Designing a minibinder against a Methanobrevibacter SseB domain protein

An exposed strand edge offers backbone hydrogen bonds, but water already satisfies them, so a binder must also suit the side chains nearby. On this target, the SseB protein N-terminal domain-containing protein from Methanobrevibacter, such an edge lay among aromatic, aliphatic and charged groups.

Target sequence: MEINIEELKKVTLYCPTYKVDDDMNFIAFGDENNFKIAVFTTEEKYEAGYEYLKLDQQEQEYSLYTTDMELFIELAVNDDGFSGLIVNLPEDNMIVDSEKLASLK

Starting binder, 74 residues: MITISRSKNGRRLIVEAVLDDGALLEVSKPIPNPEAYAGLSDEEWREAFRPEAERTWASGLRALERMRRRARRQ

Here is the predicted structure of the unmutated complex.
């Protein structure tokens, strides 16, 4: 299979977020200097992750936001603390490093 | 435009729509004292929660715009 950069940039990602004050934040693992963001490639994968992450049990406001890979490519270029994506927790648990994302720019 | 619903267990308000750029946004927040509304039909419930849903949606859009700007900075 041959994937060109334009097709890879069009992958739709389902991105859970939570709200702190007036800010929306992705679900992240790690710390401010080395964090990965949880995303999902299908709604079915998101539903499994929603239960795994126990989002239904939280007191917080949560949002599901869909976007493309370009948002995370830009984040990889602009935020040195961002180290990559964790895709489809818990079923696939695939890592896409921020260096690989930045290379797609 | 926005779709207003409750979670399967009735404990969360859900507000969602497809945005002008084609992205989906779905906001979910807890309902204080959700048992008080357990007897309402879906239509009655939606009518009761419409003002809160509209406020929740507006706040969610604003937070999304802040997040998009932060990701693009630098």
């Amino acid at each position: 299979m041959e994937i060109n950069i334009e097709e890879l940039k069009k992958v739709t990602l389902y991105c859970p977020t939570y709200k702190v004050d007036d800010d929306m934040n992705f679900i992240a693992f790690g710390d401010e200097n080395n964090f990965k963001i949880a995303v999902f490639t299908t709604e079915e994968k998101y539903e499994a992750g929603y239960e795994y992450l126990k989002l239904d049990q939280q007191e917080q406001e949560y949002s599901l936001y869909t976007t493309d890979m370009e948002l995370f490519i830009e984040l990889a270029v602009n935020d040195d603390g961002f180290s990559g994506l964790i895709v489809n927790l818990p079923e696939d648990n695939m890592i896409v490093d921020s260096e690989k994302l930045a290379s797609l720019k | 435009m926005i779709t207003i619903s409750r979670s399967k267990n009735g404990r969360r308000l859900i507000v969602e729509a497809v945005l002008d750029d084609g992205a989906l946004l779905e906001v979910s927040k807890p309902i204080p004292n959700p048992e008080a509304y357990a007897g309402l039909s879906d239509e009655e419930w939606r009518e009761a929660f419409r003002p809160e849903a509209e406020r929740t949606w507006a706040s969610g859009l604003r937070a999304l715009e802040r997040m998009r700007r932060r990701a693009r900075r630098q």

At the start, the binder's third strand paired with the backbone of target Tyr62, Leu64 and Thr66, while its second helix crossed target Met24, Phe26 and Tyr65. All structures and binding outcomes here were computed, not measured. Each variant carried one swap and was compared with the template, the best design up to that point.

1. The K29E variant was predicted to bind less avidly than the template. Binder Lys29, in the third strand, had rested against target Glu61, and the variant could not be placed reliably on the target. Setting one carboxylate beside another probably turned an attraction into a repulsion.

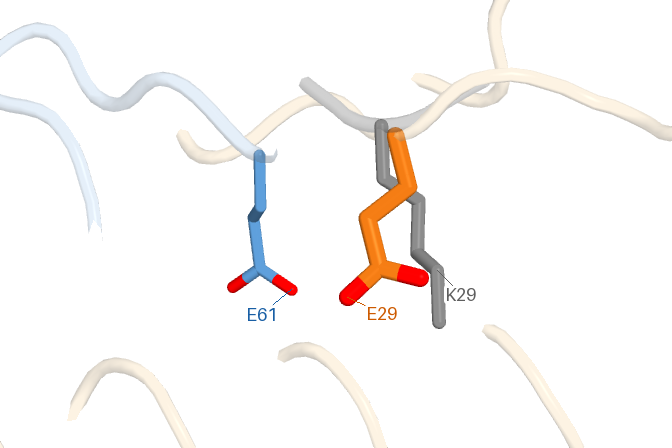
K29E beside target Glu61, with the variant laid onto the template's pose, the old side chain gray, the new one orange and the target blue. Dashes in these pictures mark polar contacts in a single prediction; the text counts only contacts that most of the models share.

2. The modelled interaction was essentially unaffected by A63L. In the second helix, binder Ala63 had touched target Met24, and leucine also reached Phe26 and Tyr65. However, the binder shifted: its strand paired in a new register, its Arg12 lost hydrogen bonds to the target backbone, and its Lys29 approached the like charge of target Lys19. Gains and losses may have cancelled, and the swap was not kept.

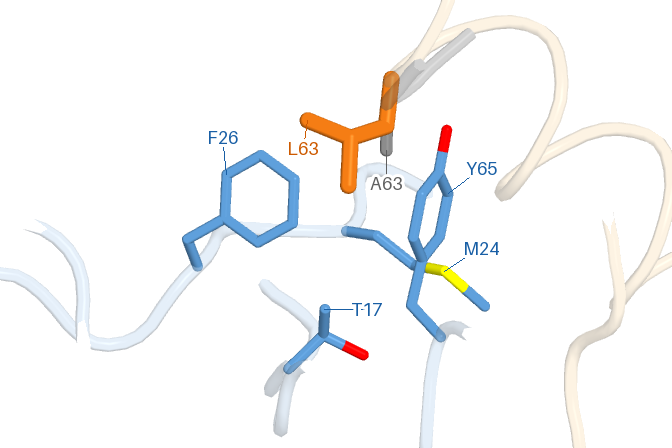
A63L with target Thr17, Met24, Phe26 and Tyr65, the old binder laid onto the new pose.

3. For R72K, the computed verdict was an equivalent binder. Binder Arg72, at the end of the second helix, had hydrogen-bonded to target Asn78 through its backbone, whereas lysine only grazed that residue. The bond apparently mattered little, and the template kept arginine.

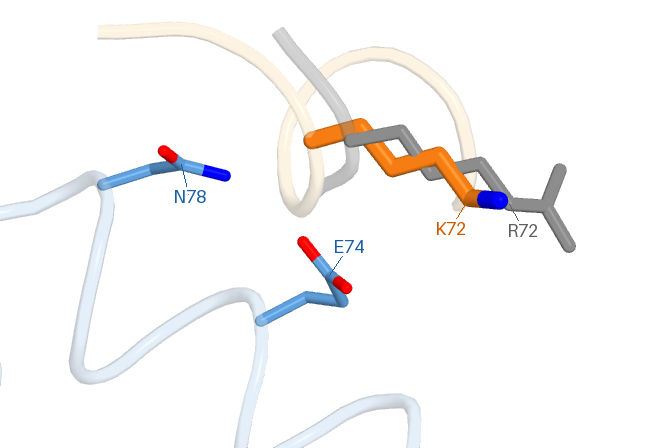
R72K near target Glu74 and Asn78.

4. After A71S, predicted affinity was far lower. Binder Ala71, in the second helix, had sat against target Leu71 and made a backbone hydrogen bond to target Asn78. Serine gave no dependable model of the complex. Its hydroxyl may have been costly to strip of water beside a nonpolar side chain.

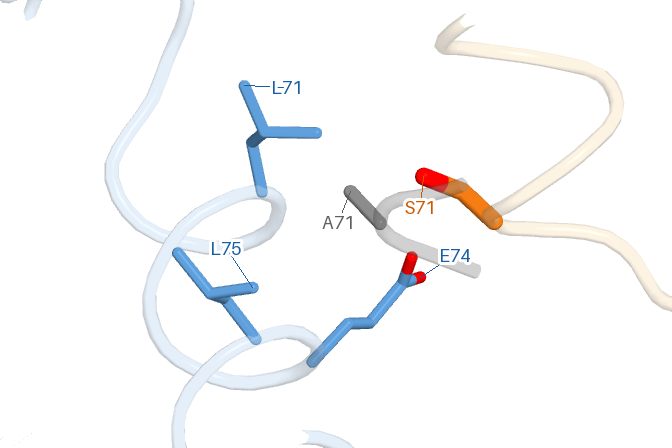
A71S laid onto the template's pose, with target Leu71, Glu74 and Leu75.

5. T56Y was expected to weaken binding greatly. Binder Thr56, also in the second helix, had made only glancing contact with target Glu61, and the variant's placement was uncertain. So small a contact did not explain the loss, though the bulky ring may have crowded its surroundings.

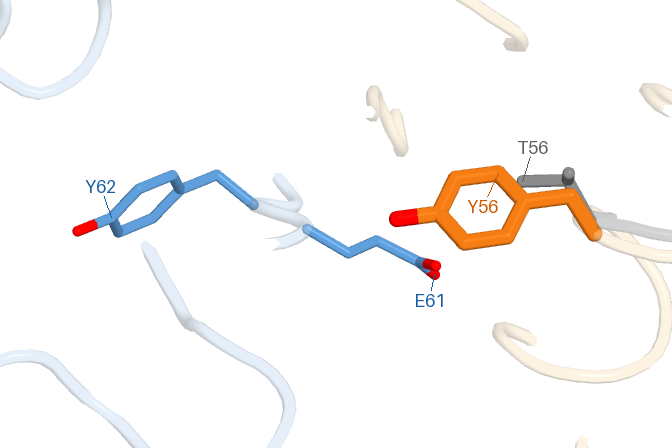
T56Y superimposed on the template's pose, with target Glu61 and Tyr62.

6. With L24D in place, predicted binding was much weaker than for the template. Binder Leu24, in the third strand, had lain against target Thr66 and held it through backbone hydrogen bonds. No trustworthy complex emerged with aspartate, which is a poor strand former and probably disturbed the pairing while also removing nonpolar contact.

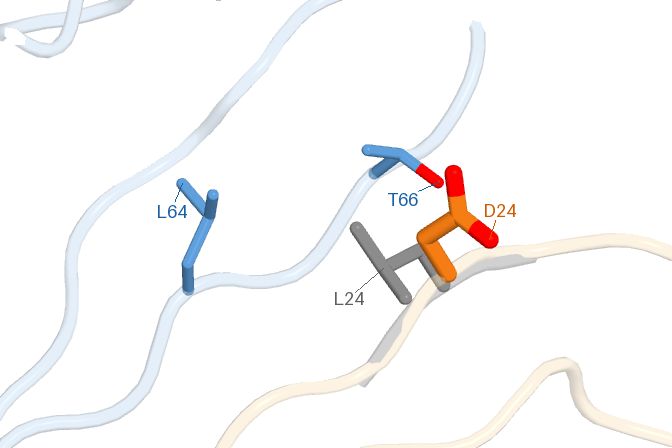
L24D overlaid on the template's pose, with target Leu64 and Thr66.

7. The S59P variant was predicted to bind far less avidly than the template. Binder Ser59 had hydrogen-bonded to target Lys19 from the second helix, and the variant had no well-defined binding mode. Proline lacks both the hydroxyl and the amide hydrogen that a helix uses, so either loss could have been responsible.

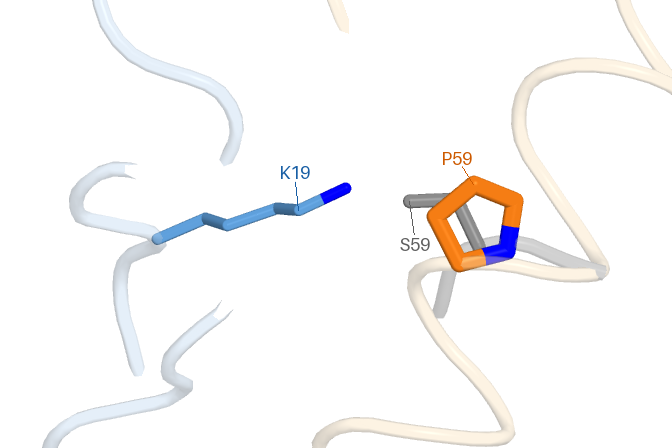
S59P laid onto the template's pose, beside target Lys19.

8. The modelled interaction suffered badly with A71P. Where the binder's alanine had met target Leu71 and Asn78, no contacts could be assigned with confidence. Although proline is nonpolar, it probably distorted the end of the helix that presented this position to the target.

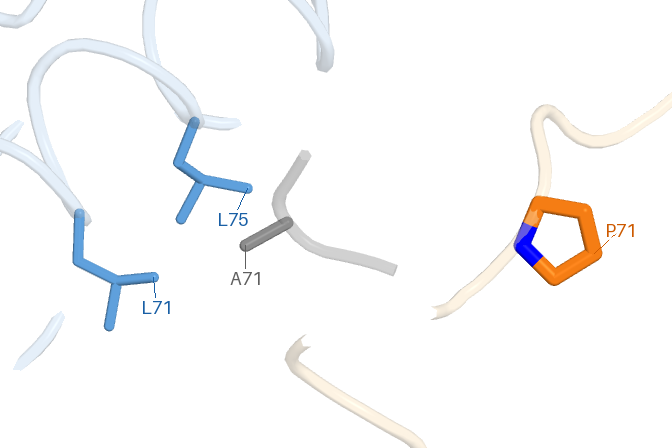
A71P superimposed on the template's pose, with target Leu71 and Leu75.

9. For A71L, the computed verdict was an improved binder. The binder's new leucine kept alanine's contact with target Leu71 and added target Phe26, although the backbone bond to Asn78 was gone. Elsewhere, binder Ala63 gained contact with target Lys19. Unlike serine or proline, leucine offers a large nonpolar surface while favoring a helix, which plausibly suited this hydrophobic patch. The variant became the template.

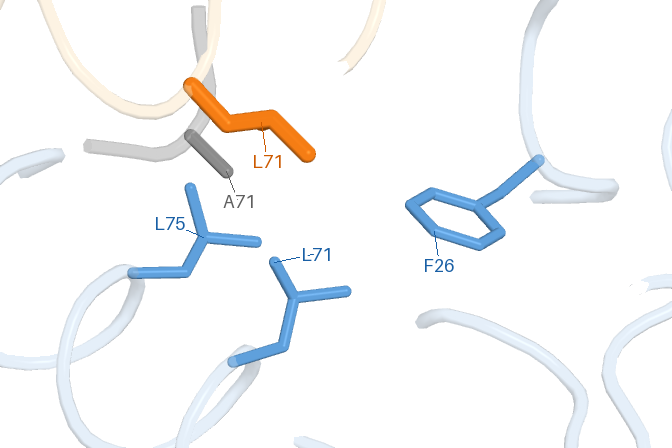
A71L with target Phe26, Leu71 and Leu75.

10. After L25F, predicted affinity was about the same. Binder Leu25, in the third strand, had lightly brushed target Met24, Ser63, Leu64 and Tyr65, and phenylalanine pressed more closely against Met24, Ser63 and Tyr65. Closer contact brought no evident advantage, and leucine stayed.

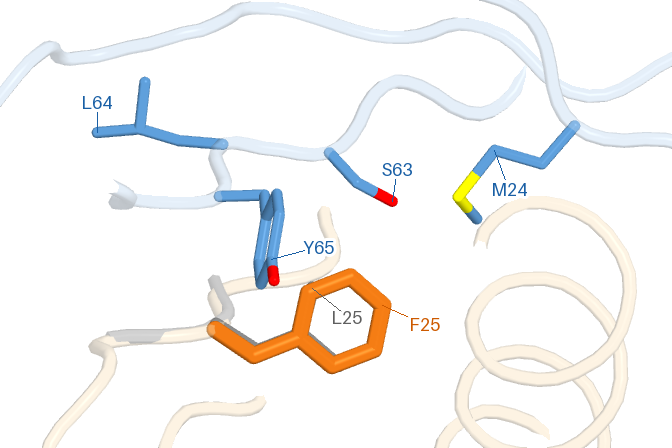
L25F among target Met24, Ser63, Leu64 and Tyr65.

11. S28V was expected to leave binding much as it was. Valine preserved the backbone pairing of binder Ser28 with target Tyr62 and also leaned against that residue. Binder Arg12 moved a hydrogen bond from the backbone of target Gln60 to that of Asp56, binder Pro30 met target Gln60, and binder Lys29 left target Glu61. This strand position probably contributed mainly through its backbone. The swap was not carried forward.

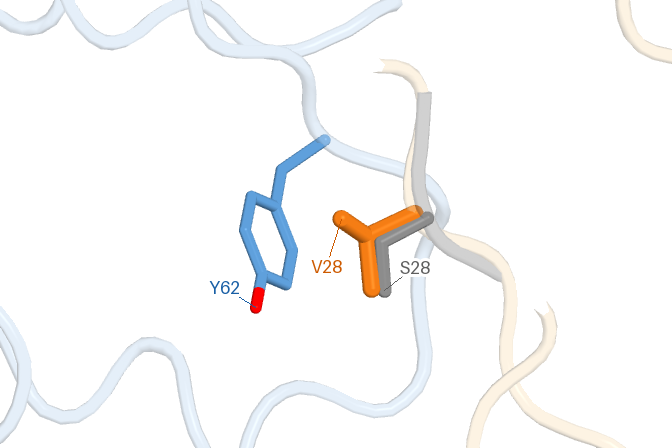
S28V beside target Tyr62.

12. With L25M in place, predicted binding was far weaker than for the template. Of the light contacts that binder Leu25 had made with target Met24, Ser63, Leu64 and Tyr65, methionine retained only the one with Leu64. Since phenylalanine had been tolerated, a branched or ring-shaped side chain may have filled this space better than a flexible one, though the contacts hardly explained so large a drop.

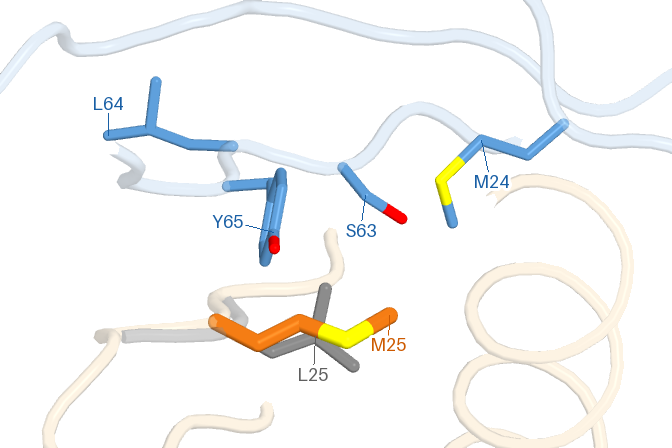
L25M among target Met24, Ser63, Leu64 and Tyr65.

13. The A23M variant was predicted to bind less avidly than the template. Binder Ala23, in the third strand, had skimmed target Tyr65 and Thr66. Methionine lay against Thr66 and Thr67, while binder Arg66 lost contact with target Asp22. The added contact perhaps failed to repay that loss and the cost of ordering a long side chain.

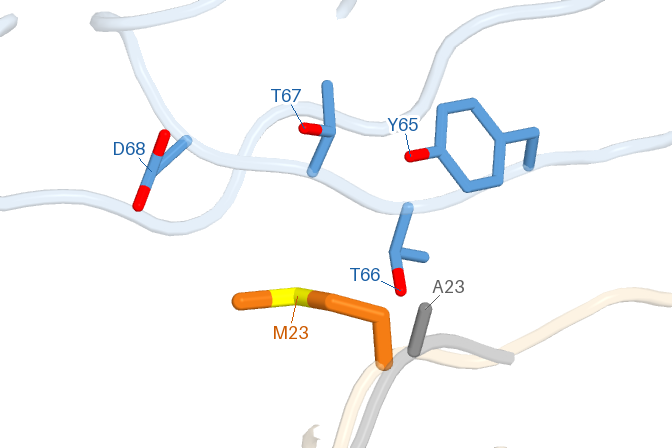
A23M with target Tyr65, Thr66, Thr67 and Asp68.

14. The modelled interaction suffered severely with R70H. Binder Arg70 had reached from the second helix to hydrogen-bond with the backbone of target Met24, and the variant found no convincing position on the target. Histidine is shorter and mostly neutral, so it probably could neither span that gap nor complement the acidic residues nearby.

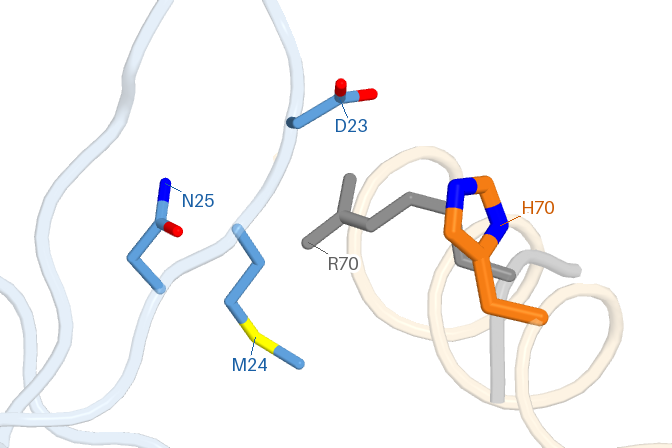
R70H overlaid on the template's pose, with target Asp23, Met24 and Asn25.

15. For V27P, the computed verdict was a better binder. Binder Val27 had rested on target Glu61, whereas proline only grazed Glu61, Tyr62 and Ser63, so the contacts did not explain the gain. The position lay between binder residues 26 and 28, which paired with the target, so its own amide hydrogen was presumably dispensable, and the ring may have held the strand in a suitable shape. The swap joined A71L in the template.

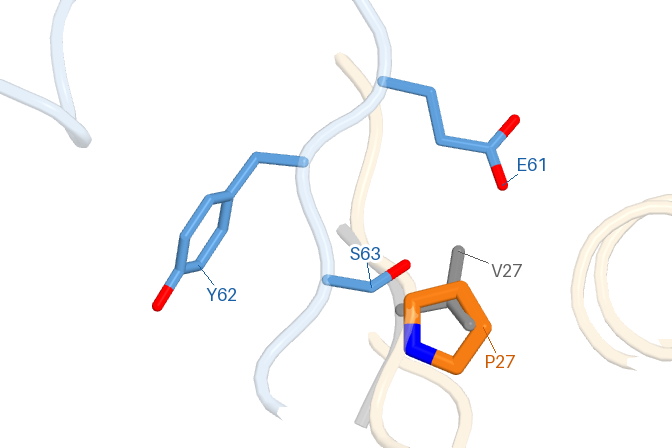
V27P with target Glu61, Tyr62 and Ser63.

16. After E26R, predicted affinity was higher. Binder Glu26, in the third strand, had paired with the backbone of target Leu64. Arginine kept that pairing, lay along Leu64 and formed salt bridges with Glu43 and Glu47 on a target helix. Binder Arg12 also gained contact with target Asp56, and binder Leu24 with target Leu64. Turning a negative charge positive beside these glutamates was the likely source of the gain, and the swap was kept.

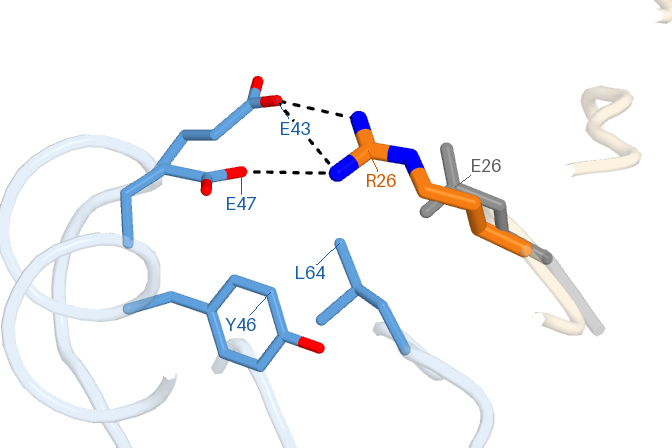
E26R with target Glu43, Tyr46, Glu47 and Leu64.

The best design combined E26R, V27P and A71L. It was predicted to bind far better than the starting binder, and its interface was modelled with confidence.

Final sequence: MITISRSKNGRRLIVEAVLDDGALLRPSKPIPNPEAYAGLSDEEWREAFRPEAERTWASGLRALERMRRRLRRQ

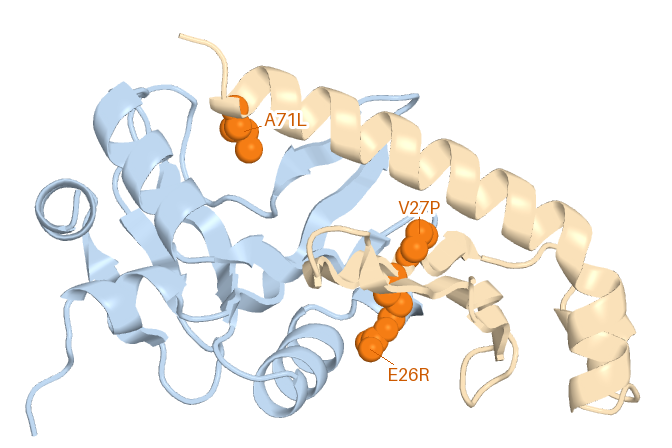
The whole final complex, with the target pale blue, the binder pale orange and the side chains that differ from the start as orange spheres.

The predictions favored a binder strand whose positions 24, 26 and 28 paired with target Thr66, Leu64 and Tyr62. Along that strand they favored leucine at 24, leucine or phenylalanine at 25, arginine at 26 facing target Glu43 and Glu47, proline at 27, and lysine at 29 beside target Glu61. Position 28 accepted serine or valine.

On the binder's helix, the favored design set nonpolar Leu64, Met67 and Leu71 over target Met24, Phe26, Tyr65 and Leu71. Polar contacts bordered that patch, with binder Ser59 at target Lys19 and binder Arg66 and Arg70 along target Asp22 to Asn25, although binder positions 64, 66 and 67 were never varied. The predictions disfavored acidic residues at binder positions 24, 26 and 29, methionine at 23 or 25, tyrosine at 56, histidine at 70, serine at 71, and proline at helical positions 59 and 71.